# Editing a minibinder against a MoaD/ThiS family protein

The target is a MoaD/ThiS family protein from Bacillota, possibly just one domain of it.

Target sequence: MSVEVTYRGALPELMGLSAERVEAGTVSEVMAHIRKRYSKEAYREAKRMLIVVNGESIQLRRGYKTALSEGDRLSFLPICGGG

Starting design: SAAEEAARRVAERRLRELERLVRGSPRLLRRLREFSESLVDMIGPDEPVEDVEISFANFGRVARAQLQ

Here is the predicted structure of the unmutated complex.
Amino acid sequence: MSVEVTYRGALPELMGLSAERVEAGTVSEVMAHIRKRYSKEAYREAKRMLIVVNGESIQLRRGYKTALSEGDRLSFLPICGGG
Amino acid sequence: SAAEEAARRVAERRLRELERLVRGSPRLLRRLREFSESLVDMIGPDEPVEDVEISFANFGRVARAQLQ
């Protein structure tokens, strides 16, 4: 599945880009892609972010096991935590 | 590893706290448990405890919006 992935917050600086297409069937596979393609620091930061698929939080779906379809849009958004 | 065990213990504690928050919603309880399981499955050997805490805090934020 080809998924359009958008990175916000600190991720663009850590990764050298703000968007890419990723072949993945689940959100956890996108996480594995980040771990393998970039750095441990980028992976750790991605795990701390709000993750949405087509505008819907993965917390209201199946978490990291949320299935992805061809052309889905996945976004990593910063946590708005008062800092 | 010790880091993995510490991260799992934090996850258990935060899960119990959030279960109290969403106890009136069977749907949110199921989502919480599914999210927790998927997070715990991804805990690695160097998993920082604070990252687990932040992940559950994010769930809490989403859950409170659903309860409003």

The 68-residue binder meets the target with its second and third helices and the loop between them. Helix 2 lies along the target loop carrying Q59, L60, Y64 and K65. The connecting loop and the start of helix 3 bring acidic side chains to target K40, R44, K47 and R48, while the rest of helix 3 reaches target I79 and L60. Every structure and outcome here is a model's prediction, untested by experiment.

## 1. D41E

After D41E, the binder is predicted to hold the target about as tightly as the running best, here the starting design. Either acid forms a salt bridge with target K65, plausibly because lysine's flexible chain accommodates both lengths. Binder S55 loses its hydrogen bond to the target K47 backbone. The edit is not kept.

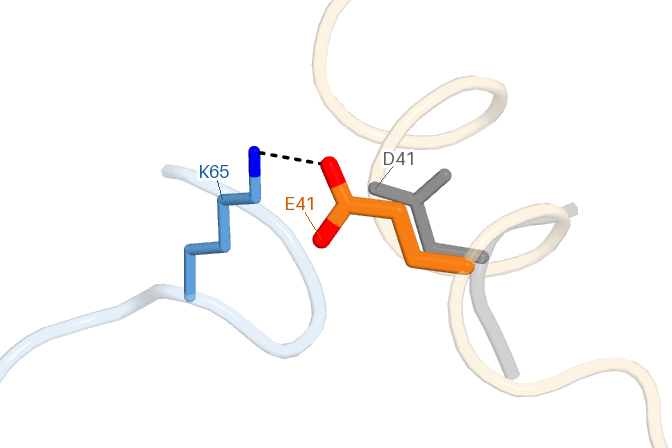
D41E beside target K65, with the old side chain gray, the new one orange and the target's residues blue. Here and below, any dashes link polar atoms that lie close in one sampled model; the text follows the consensus of the predictions, so the two can differ.

## 2. R31W and E50L

Here's what R31W and E50L do in the model: they sharply lower affinity, leaving no reliable bound arrangement. Binder R31 had lain against target L60 and R61 and hydrogen-bonded to the L60 backbone, while binder E50 only grazed target R44. Tryptophan may fit poorly, or the lost acid may matter. Both edits are dropped.

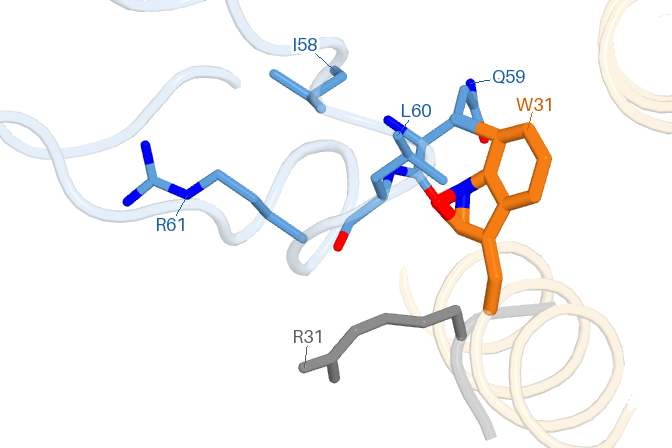
R31W with target I58, Q59, L60 and R61.

## 3. S38V

The interaction made by the S38V mutant loses much of its predicted strength, and the model cannot place the binder with confidence. Serine in helix 2 nestles against target Y64 and K65 and hydrogen-bonds to the Y64 backbone. Valine has no hydroxyl and probably crowds this close approach. Serine stays.

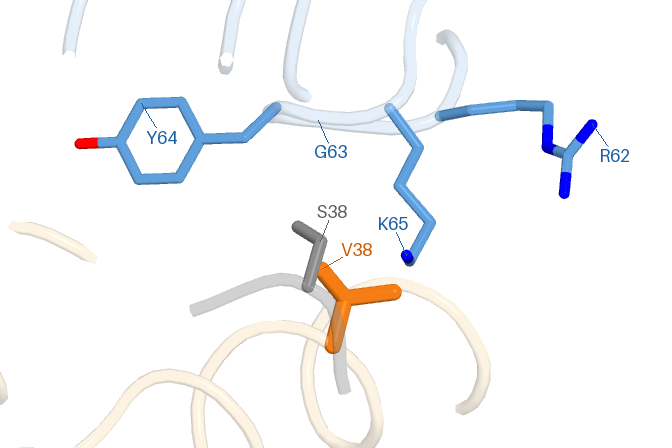
S38V with target R62, G63, Y64 and K65.

## 4. E37L

Put simply, E37L is expected to make the binder stick less tightly. The glutamate in helix 2 only brushes target K65, and leucine finds no lasting partner. Binder S55 also loses its hydrogen bond, but that happened harmlessly with D41E, so the contacts explain little. The edit is dropped.

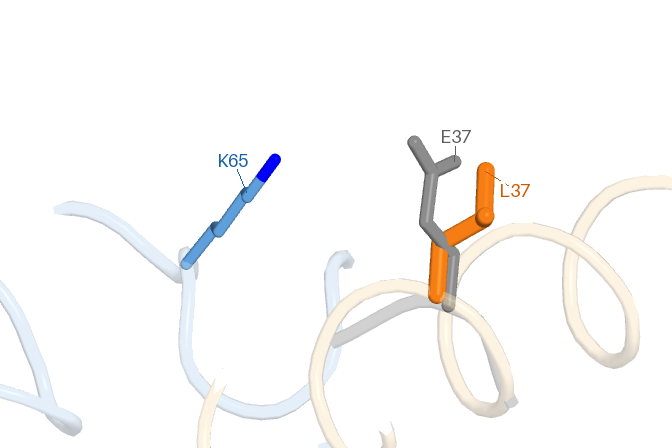
E37L near target K65.

## 5. N58F

After N58F, the modelled binder holds on far more loosely and has no dependable bound position. Asparagine in helix 3 touches target I79 and hydrogen-bonds to the target R48 backbone. A rigid phenyl ring cannot supply that bond and may not fit. Asparagine stays.

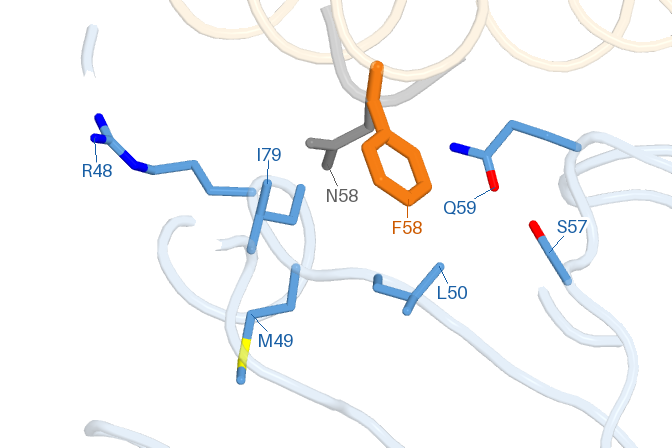
N58F with target R48, M49, L50, S57, Q59 and I79.

## 6. R31H, F35Y and G44D

Together, R31H, F35Y and G44D raise predicted affinity. Histidine keeps arginine's contacts and adds a hydrogen bond to the target R61 backbone. Tyrosine rests against target Q59, as phenylalanine did. In the binder's loop, aspartate replaces an unengaged glycine and pairs with target R35. Binder E34 also gains a salt bridge to target R62, and binder M42 reaches target S28.

No single edit can take the credit, and all three enter the new running best.

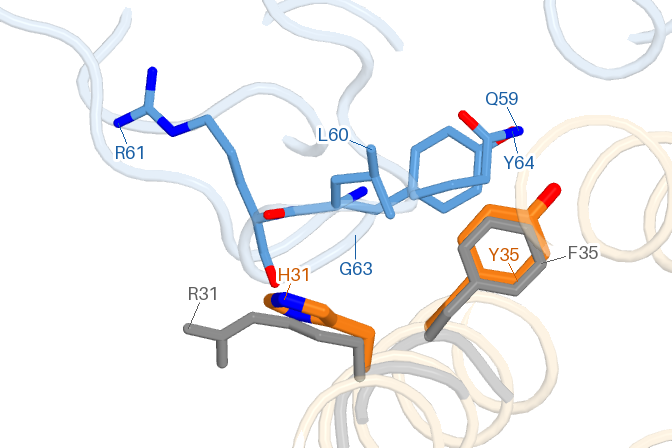
R31H and F35Y with target Q59, L60, R61, G63 and Y64.

## 7. Q66I

The Q66I mutant's interaction is computed to lose strength against the running best. Both side chains touch target L60 from the end of helix 3, but binder M42 loses touch with target S28, and binder V62 with target Q59. Branched isoleucine may shift the binder's seating. Glutamine stays.

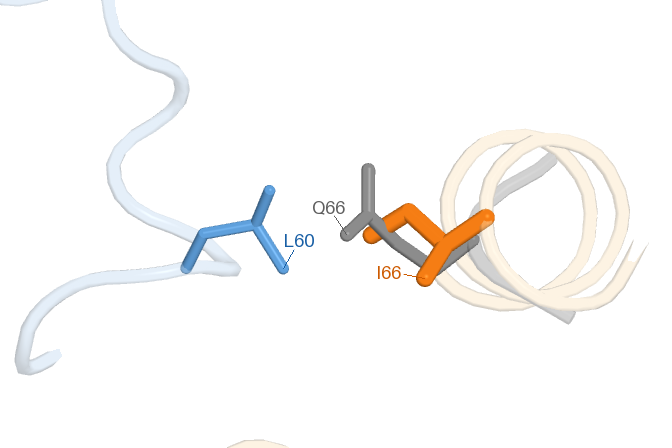
Q66I beside target L60.

## 8. E47Q

E47Q makes the binder stick much less tightly in the model. This loop residue's salt bridge with target K47 becomes a hydrogen bond. Binder M42 also loses its contacts with target Y43, and binder V62 leaves target Q59. Since glutamine is nearly glutamate's shape, the missing charge is the likely cause. Glutamate stays.

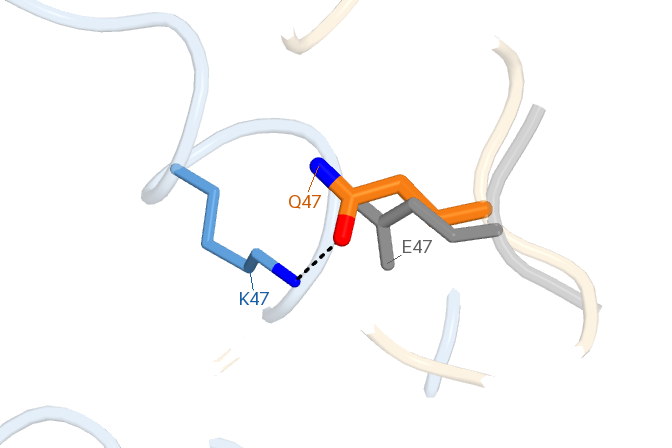
E47Q beside target K47.

## 9. E37D and N58Q

After E37D and N58Q, the binder is predicted to hold on more tightly than the running best. Position 37 has no persistent contact before or after. Glutamine at 58 preserves asparagine's contacts with target I79 and the R48 backbone, and adds hydrogen bonds to the target's M49 backbone and Q59. Its longer reach is a plausible explanation, though neither edit is tried alone. Both are carried forward.

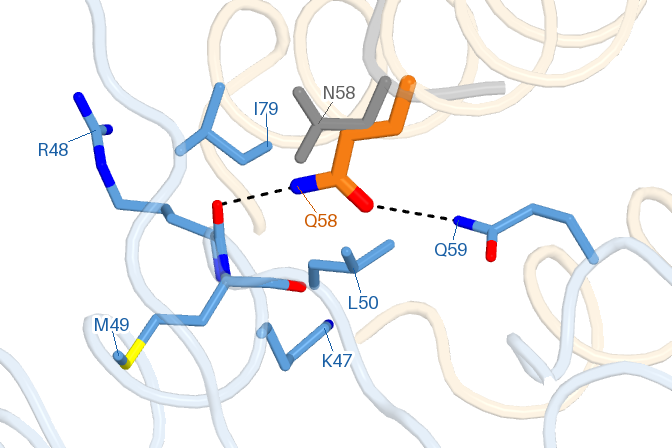
N58Q with target K47, R48, M49, L50, Q59 and I79.

## 10. D44V, I54L and F59K

Here's what D44V, I54L and F59K do: they greatly lower computed affinity, and no convincing complex emerges. Previously, binder D44 paired with target R35, binder I54 leaned on target R48, and binder F59 on target Q59. Trading an acid and a ring for valine and lysine may suit this basic surface badly, but the effects cannot be separated. None is kept.

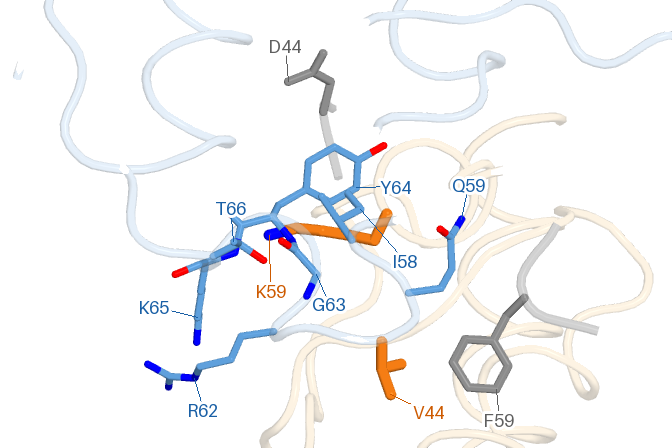
F59K and D44V, overlaid on the earlier design's pose, with target I58, Q59, R62, G63, Y64, K65 and T66.

## 11. M42V

The M42V mutant's interaction gains predicted strength over the running best. At the end of helix 2, valine keeps methionine's contacts with target M31 and Y64. It no longer presses against target Y43, but there are backbone hydrogen bonds to Y43 and target K47.

The neighbors rearrange too. Binder E47 switches from target K47 to R44, binder D51 takes up K47, and binder D41 meets target S28. Binder D44 and P48 let go of target R35 and R44, respectively. The shorter side chain may let this region settle more snugly. M42V is kept.

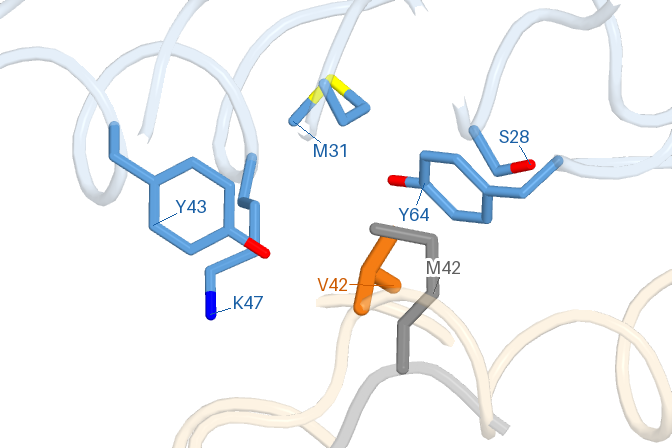
M42V with target S28, M31, Y43, K47 and Y64.

## 12. S38L

Put simply, S38L makes the modelled binder stick far less tightly, with no trustworthy bound arrangement. Serine had fitted against target G63, Y64 and K65, bonding to the Y64 backbone. Leucine, like valine, adds bulk and removes the hydroxyl, and either could be responsible. Serine stays.

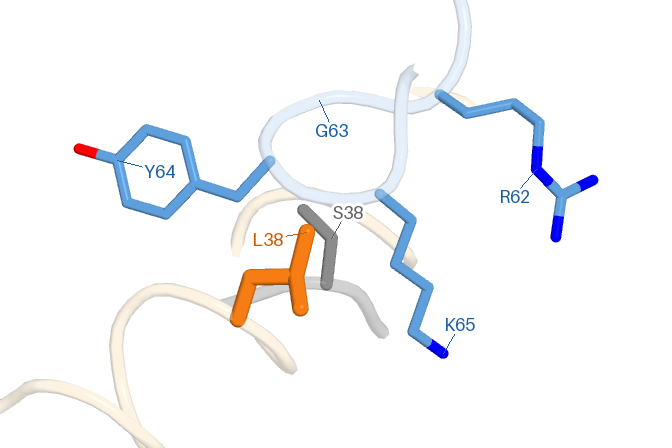
S38L with target R62, G63, Y64 and K65.

## 13. E34M, D37W and I54W

After E34M, D37W and I54W, the binder is expected to hold on much more loosely. The edited positions keep their partners: 34 touches target R62, 37 skims target K65, and 54 rests on target R48.

Elsewhere, binder E50 and D51 lose salt bridges to target R48 and K47, while binder E47 returns from target R44 to K47 and binder D44 regains target R35. Added bulk or lost negative charge may unsettle this network. All three edits are dropped.

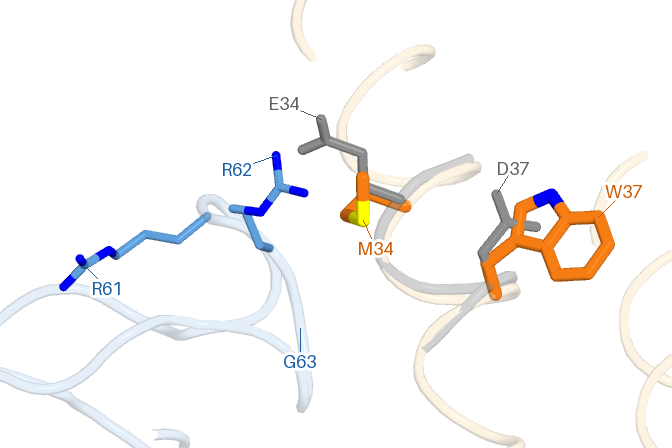
E34M and D37W with target R61, R62 and G63.

## 14. R61I

Here's what R61I does to this binder: it raises predicted affinity. Both side chains touch target I79 from helix 3, so the contacts alone do not explain the gain. Isoleucine probably makes a better nonpolar partner, and it removes a positive charge facing a basic target. The edit is carried forward.

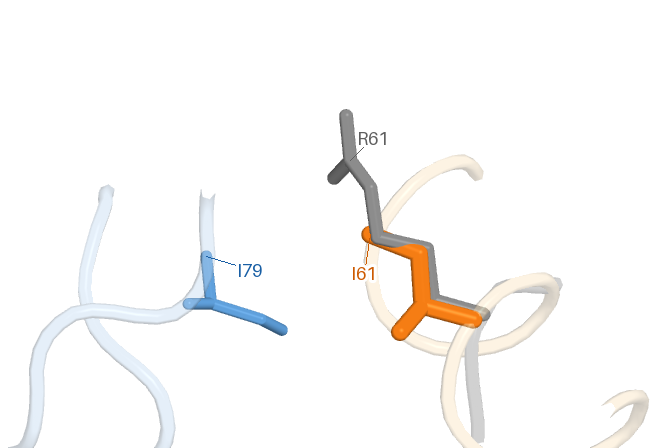
R61I beside target I79.

## 15. L39F

The L39F mutant's computed interaction loses strength against the running best. Leucine in helix 2 sits against target Y64, whereas phenylalanine makes no sustained target contact. Hydrogen bonds from binder H31 to the target L60 backbone and from binder D41 to target S28 also disappear, suggesting that the ring disturbs the helix's placement. Leucine stays.

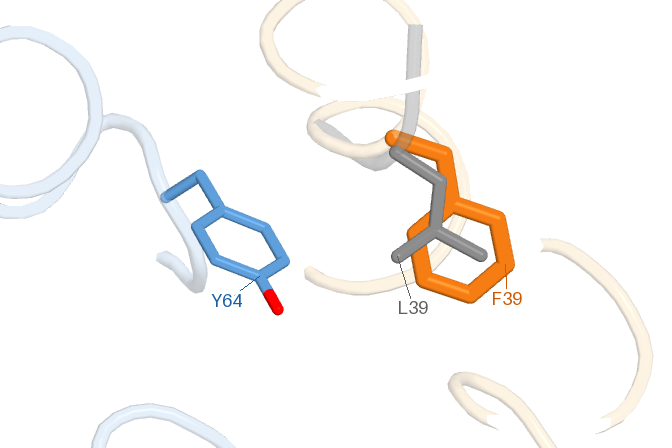
L39F near target Y64.

## 16. H31Y, S38L and E50K

H31Y, S38L and E50K are predicted to make the binder stick far less tightly, and its placement becomes uncertain. Binder H31 had bonded to the backbone of target L60 and R61, binder S38 to that of target Y64, and binder E50 had paired with target R44 and R48. Lysine should repel those arginines, but S38L alone was already very damaging, so the other edits cannot be judged. None is kept.

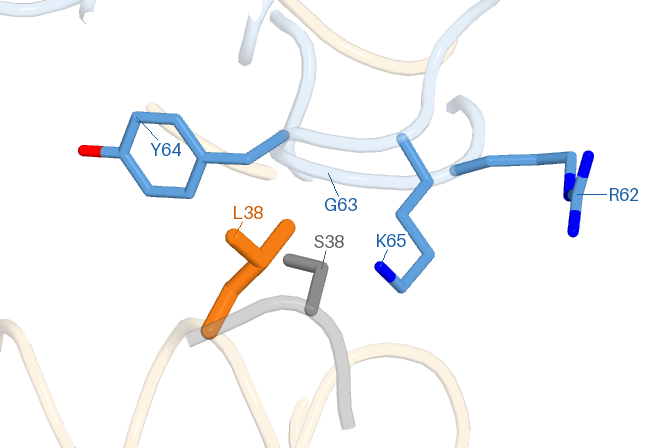
S38L, overlaid on the earlier design's pose, with target R62, G63, Y64 and K65.

## 17. E34D and E47P

After E34D and E47P, the modelled binder holds on more loosely than the running best. Aspartate at 34 turns a glancing contact into a salt bridge with target R62, while proline at 47 gives up the bridge to target R44. Binder D44 replaces D51 as the partner of target K47, and binder Y35 and D41 lose hydrogen bonds to target Q59 and S28. Losing the acid at 47 is a plausible cause, as with E47Q, though it is not isolated here. Neither edit is kept.

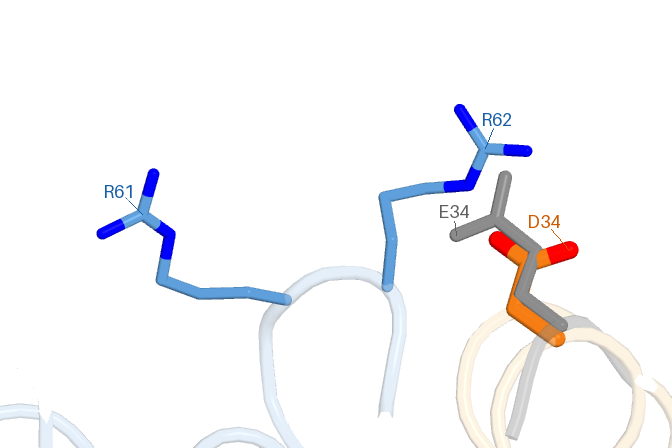
E34D with target R61 and R62.

## What this target wants

The best design is mutant 14, which carries R31H, F35Y, E37D, M42V, G44D, N58Q and R61I. It is predicted to bind far better than the start, with a confidently modelled interface.

Final design: SAAEEAARRVAERRLRELERLVRGSPRLLRHLREYSDSLVDVIDPDEPVEDVEISFAQFGIVARAQLQ

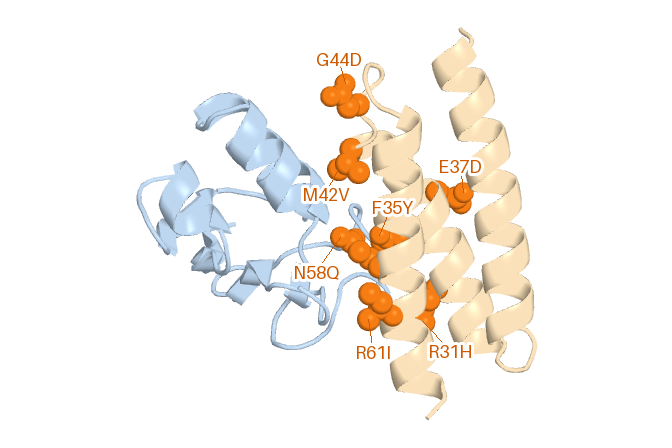
The final complex, with the target pale blue, the binder pale orange and side chains that differ from the start as orange spheres.

Along binder helix 2, the predictions favor a close fit around target Y64: small, hydrogen-bonding serine at 38, leucine at 39 and compact valine at 42. Binder H31 and Y35, introduced in the same mutant, make hydrogen bonds to the target's Q59–R61 stretch, and either acid at binder 41 serves target K65.

Opposite target R44, K47 and R48, they favor acids. The evidence is clearest at binder 47, with E50 and D51 completing the network. Further along helix 3, the favored design has a polar glutamine at 58 reaching the target backbone, isoleucine at 61 against target I79, and glutamine at 66 beside target L60.

The predictions argue against larger nonpolar side chains at binder 38, phenylalanine at 39 or 58, leucine at 37, isoleucine at 66, and losing the charge at 47.